Side chains at the interface of a minibinder and a YscB family chaperone

The target is a Pseudomonas type III secretion chaperone of the YscB family. Its site spans a helix, an arginine-bearing loop and strands with several hydrophobic side chains.

Target sequence: MERLLTGLAARTGQGPFVADRTGVYHLRIDGHSLFIARQGGDLIVHSPLNWQARADAANQRDVLRSLLEHVTRWSRRYPQALVLDDKGHLLLEARLELAALELDELERVVAAQVGIVESITPDLQQAALAPQWTQTLWRP

Starting minibinder, 82 residues: MKKALKFLMYLFERDPDIHLKLPKPVLKKIAETYGLTVKQVKNILTIMKLFKEAGLSSKEIEEILLSVQEKAVKEWKKEEAQ

Predicted complex (target, then binder):
């Protein structure tokens, strides 16, 4: 994994990438935070989406329908999926098998990750109308 | 698609946190059984949880999921025709 991240740093000019105490690499690509870690035989890419459902917010149904439409379109072509973590945070996840992973594929997946986050963020913010300085976490 | 959504809704109704608990091999088997990808299964379960927390009924959730999937299939067929 380290060799792949060294190569990614060289190609993006945005390294070196250094793991934290838990082995998670914190990357910043085009202004977006990406978190990369190993889980067994997989390389995992997470991007926080800074969004959660509020039962009292208007248009939550329309926001979630829009999100579902975006997800359905990209899932045909891209390895990314939506997940909720155990604290209820909405994340975009790409899961790649390390044994088969080459640098070109990692770079393409990182580019796709950023592009997807950019494409869905306006829709998530637009309809929620949540207070911008207060972040309400989704809890299991 | 309709069969897949009914099965996933059945699981979700028994455990709304099922999206956190399914191991990768179980997700693969579900995906294979219904002609979906693991990504699609994960996305559907995540969205079911979000809709439920927004106050939608199971019936409303199933109807929306099916409607979006049918729309996507129509759009995909238009792309192939071009």
């Amino acid at each position: 994994m380290e060799r792949l991240l060294t190569g990614l740093a060289a190609r993006t000019g945005q390294g070196p990438f250094v793991a934290d105490r838990t082995g998670v690499y914190h990357l910043r690509i085009d202004g977006h935070s990406l978190f990369i870690a190993r889980q067994g035989g997989d390389l995992i890419v997470h991007s926080p989406l800074n969004w959660q459902a509020r039962a009292d917010a208007a248009n939550q149904r329309d926001v979630l329908r829009s999100l579902l439409e975006h997800v359905t379109r990209w899932s045909r072509r891209y390895p990314q999926a939506l997940v909720l973590d155990d604290k209820g945070h909405l994340l975009l996840e790409a899961r790649l098998e390390l044994a088969a992973l080459e640098l070109d594929e990692l770079e393409r997946v990182v580019a796709a990750q950023v592009g997807i986050v950019e494409s869905i963020t306006p829709d998530l913010q637009q309809a929620a109308l949540a207070p911008q300085w207060t972040q309400t976490l989704w809890r299991p | 698609m309709k069969k897949a959504l009914k099965f996933l809704m059945y699981l979700f109704e028994r455990d709304p946190d099922i999206h956190l608990k399914l191991p990768k091999p179980v997700l693969k088997k579900i995906a294979e059984t219904y002609g979906l990808t693991v990504k699609q299964v994960k996305n559907i379960l995540t969205i079911m949880k979000l809709f439920k927390e927004a106050g939608l009924s199971s019936k409303e959730i199933e109807e929306i999921l099916l409607s979006v999937q049918e729309k996507a299939v129509k759009e995909w067929k238009k792309e192939e025709a071009q």

All structures and binding outcomes here are computed predictions, not measurements. Each step makes substitutions in the baseline, the best binder so far, and only improvements carry forward.

Problem: Binder V68 rests against target R65, L68 and E69, and binder W76 against target R76. In what direction, if any, would V68F+W76Q move binding?

Solution: Sharply downward, in the prediction. No reliable pose emerges, so contacts cannot explain the drop, and neither substitution can be singled out.

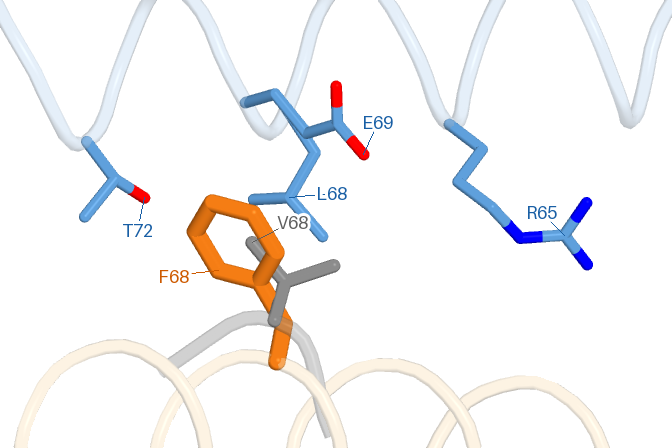
V68F beside target R65, L68, E69 and T72, with the old side chain gray, the new one orange and target residues blue. Each close-up shows one of several predicted models, with close polar atoms joined by dashes; the description keeps to bonds found in a majority of the models.

Problem: Binder W76, on helix 4, lies against target R76. Is W76D one to keep or toss?

Solution: Either; predicted binding is about the same, so the baseline stays. Aspartate still touches R76 and adds a salt bridge, which may offset the missing ring in this pose.

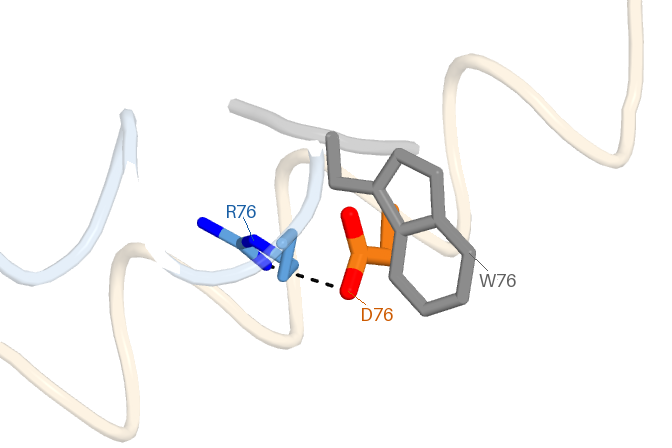
W76D beside target R76.

Problem: Binder I47, on helix 3, contacts target L67 and L68. Would you keep the I47N variant or drop it?

Solution: Keep it; predicted binding improves greatly, making this the baseline. N47 retains target L68 as the pose shifts. Binder L20, K39 and N43 gain contacts with target R95, R77 and S75, respectively, while binder K42 leaves both a salt bridge with target E93 and the like-charged R95. The benefit probably comes from this repositioning.

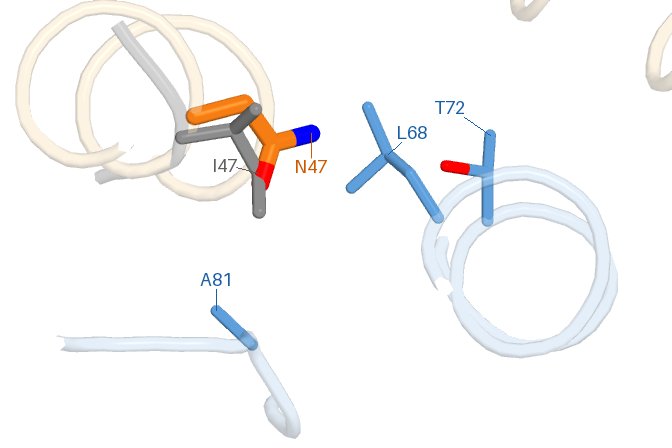
I47N beside target L68, T72 and A81, with the old binder laid onto the new pose.

Problem: Binder L65, on helix 4, only grazes target L68. Is binding stronger or weaker with L65Y?

Solution: Much weaker, as modelled. Tyrosine settles against that leucine, but binder K39 loses target R77 and Y78, and binder W76 loses target R73. The larger ring may push other parts of the interface apart.

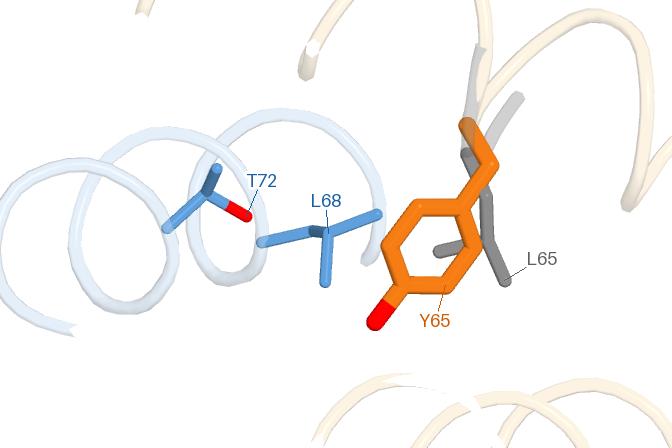
L65Y beside target L68 and T72.

Problem: Binder T46 touches target A81, and binder E80 forms a salt bridge with target R76. Which direction does binding move with T46V+E80D?

Solution: Upward, by prediction, and both join the baseline. Both contacts persist, and binder E79 gains a salt bridge with target R73. Valine may suit the nonpolar strand surface, but the credit belongs to the pair.

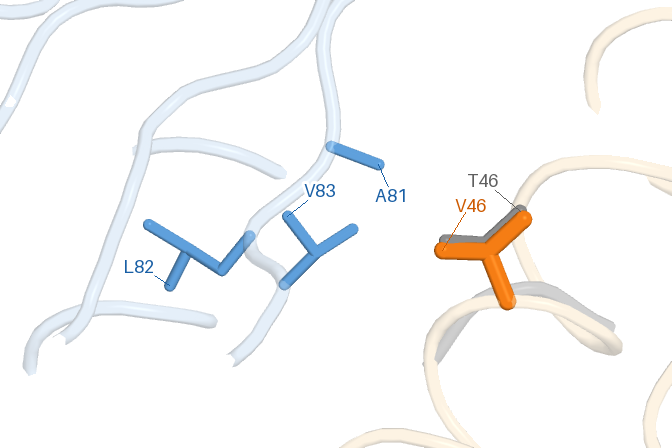
T46V beside target A81, L82 and V83.

Problem: Binder L50 sits against target strand residues L82, V83 and L84. Predict the consequence of L50V for target engagement.

Solution: Weaker engagement is expected. Valine touches target L84 and L90 but misses L82 and V83, and contacts with target R77, R95 and E97 disappear elsewhere. It is probably too short for this patch.

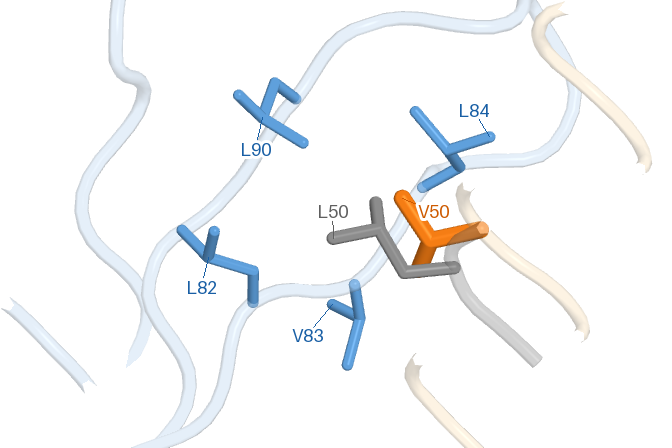
L50V beside target L82, V83, L84 and L90.

Problem: Binder loop residue L20 leans on target R95, and binder E60 pairs with target R61. Which way, if any, would L20Y+E60D move binding?

Solution: Predicted binding stays put, as does the baseline. Y20 only brushes R95, while D60 preserves the salt bridge. A new bridge from binder E63 to R61 may balance losses that include the one from binder K24 to target E97.

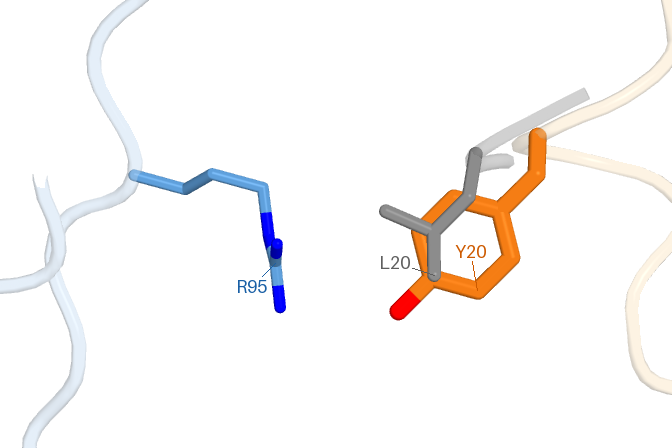
L20Y beside target R95.

Problem: Binder W76 now contacts target R73 and R76 and hydrogen-bonds to the R73 backbone, while binder D80 bridges to R76. Keep or toss W76Q+D80Q?

Solution: Toss; computed binding worsens greatly. Q76 touches and hydrogen-bonds to R76 but loses R73, and binder Q80 finds no stable partner. Losing the ring, the charge or both could be responsible.

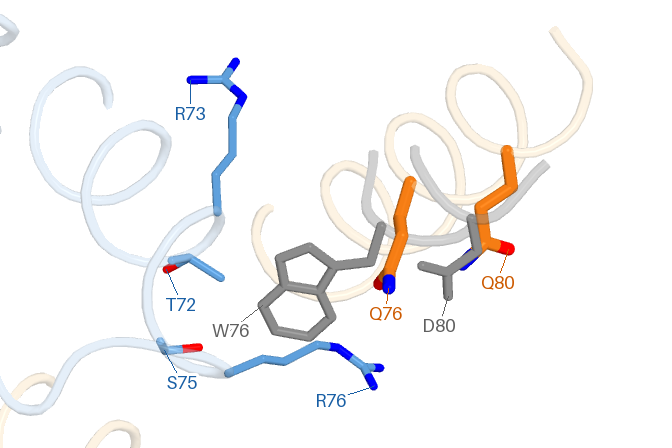
W76Q+D80Q beside target T72, R73, S75 and R76.

Problem: Binder L20 rests on target R95. Would you keep or drop L20Y alone?

Solution: Either way; predicted binding hardly shifts, and leucine stays. Tyrosine holds the R95 contact and adds a hydrogen bond, perhaps offset by contacts lost with target E97, R77 and Y78.

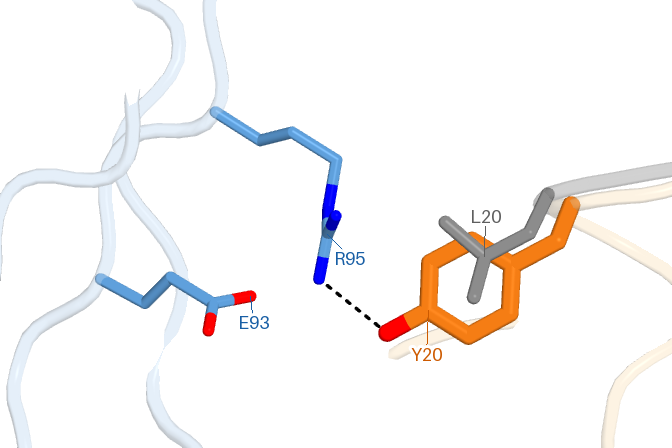
L20Y beside target E93 and R95.

Problem: Binder W76 spans target R73 and R76. On the current baseline, does W76D make binding stronger or weaker?

Solution: Far weaker, the prediction says, with no dependable pose to inspect. The same substitution is neutral in the starting design, where tryptophan touches only R76. Its added hold on R73 may now make it harder to replace.

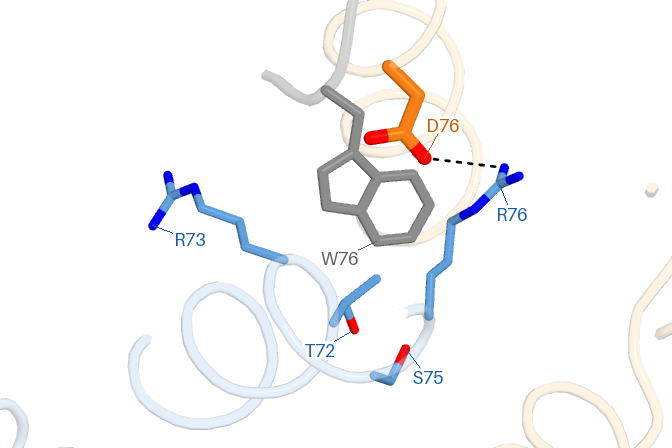
W76D beside target T72, R73, S75 and R76.

Problem: Binder Q69 skims target T72, and binder K71 forms a salt bridge with target E69. Where does binding go with Q69L+K71Y?

Solution: Downward, as computed. L69 still makes little contact, and Y71 lies against target E69 and R73 without the charge pairing. That loss is a plausible cause, though it is not isolated.

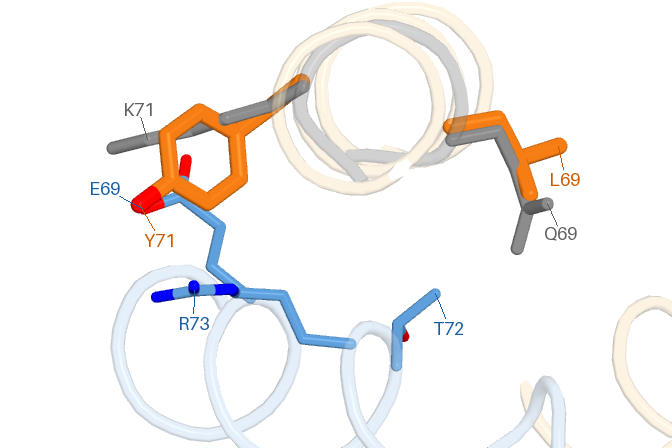
Q69L+K71Y beside target E69, T72 and R73.

Problem: Binder K39, on helix 3, meets target loop residues R77 and Y78. Predict how K39N affects engagement.

Solution: Stronger engagement is expected, and N39 enters the baseline. It hydrogen-bonds to the R77 backbone and still touches Y78, while binder T37 gains target R76. A short, neutral amide probably suits this positive loop better than lysine does.

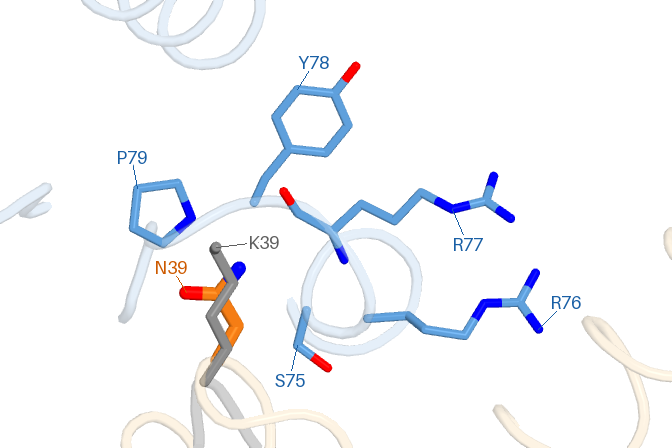
K39N beside target S75, R76, R77, Y78 and P79.

Problem: Binder S67 hydrogen-bonds to target R65, and binder E75 forms a salt bridge with target R73. In what direction, if any, would S67T+E75H move binding?

Solution: In no clear direction, by prediction, so the baseline stands. T67 has no lasting contact, H75 touches R73 without the bridge, and binder Q40 gains target S75. The two lost polar links may contribute little.

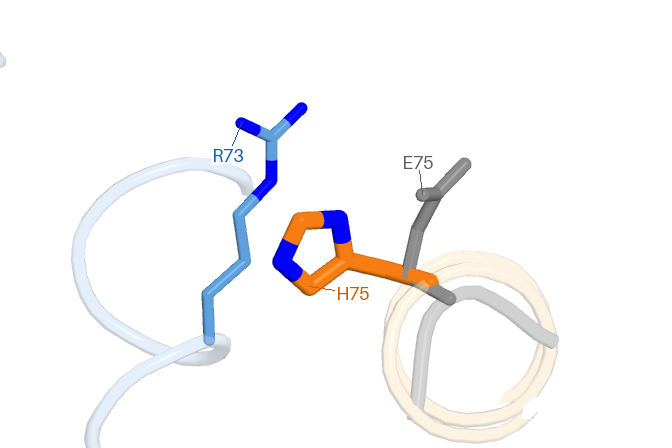
E75H beside target R73.

Problem: Binder Q69 lightly contacts target T72, and binder E79 pairs with target R73. Q69F+E79P: keep or toss?

Solution: Toss; modelled binding falls steeply. F69 presses on T72, but binder P79 has no steady partner, and binder N39, W76 and D80 all lose contacts. Proline may distort helix 4, although phenylalanine could share the blame.

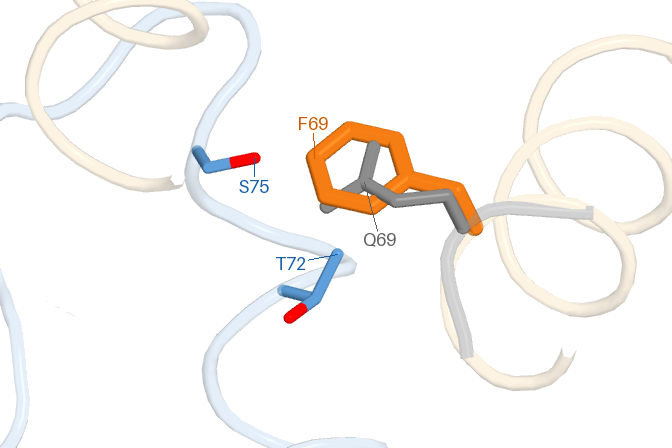
Q69F beside target T72 and S75.

Problem: Binder E60 forms a salt bridge with target R61. Would you keep the E60Q variant or drop it?

Solution: Either way; predicted binding is about level, and E60 stays. Glutamine scarcely reaches R61, suggesting that this bridge adds little.

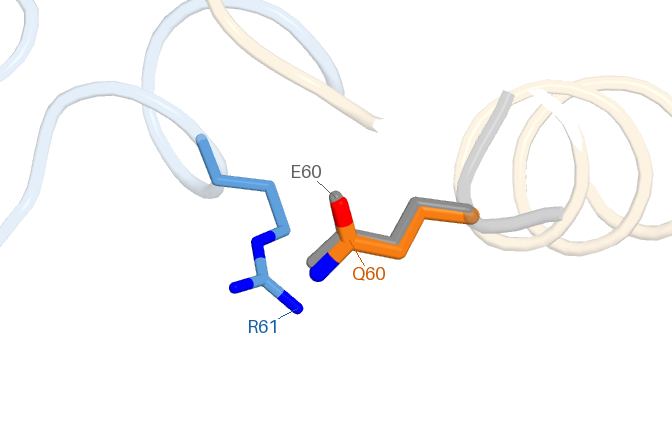
E60Q beside target R61.

Problem: Binder N47 sits against target L68. Which word fits binding with N47I, stronger or weaker?

Solution: Weaker, by a large predicted margin. Isoleucine contacts target L67, L68 and L82, but the pose shifts: the binder gains contacts at target L84 and D85 while losing others at R95, E97 and the R76 backbone. Overall placement seems to matter more here than local hydrophobic contact.

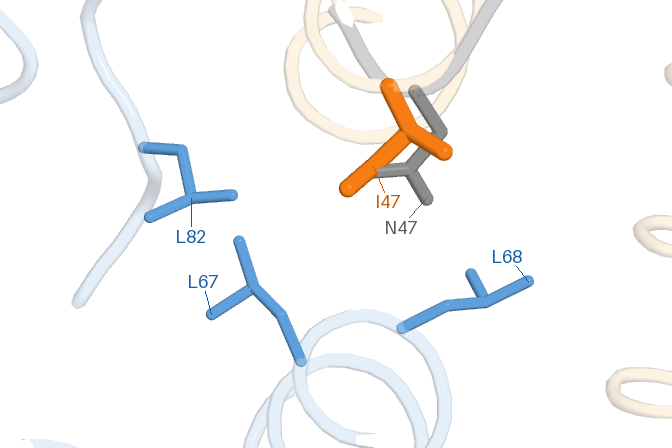
N47I beside target L67, L68 and L82, with the old binder laid onto the new pose.

The best design carries K39N+T46V+I47N+E80D and is predicted to bind far better than the start, with a confidently modelled interface.

Final sequence: MKKALKFLMYLFERDPDIHLKLPKPVLKKIAETYGLTVNQVKNILVNMKLFKEAGLSSKEIEEILLSVQEKAVKEWKKEDAQ

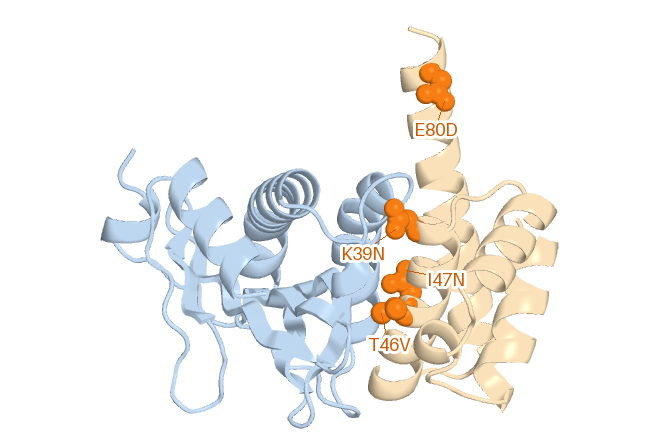
The final complex, with the target pale blue, the binder pale orange and side chains that differ from the start as orange spheres.

The predictions favor an interface carried by binder helices 3 and 4. On helix 3, they favor asparagine at 39 for the target's loop backbone, asparagine at 47 beside target L68, and leucine's reach at 50 across the hydrophobic strand. On helix 4, they favor tryptophan at 76, with nearby acidic side chains facing target R73 and R76. Binder V46 and D80 are supported only as a pair, while positions 20, 60, 67 and 75 tolerate the substitutions tried.

In this pose, the predictions argue against isoleucine at 47, valine at 50, tyrosine at 65 and aspartate at 76. Paired substitutions also suggest caution with a bulky ring at 68, glutamine at 76, proline at 79 and loss of charge at 71 or 80.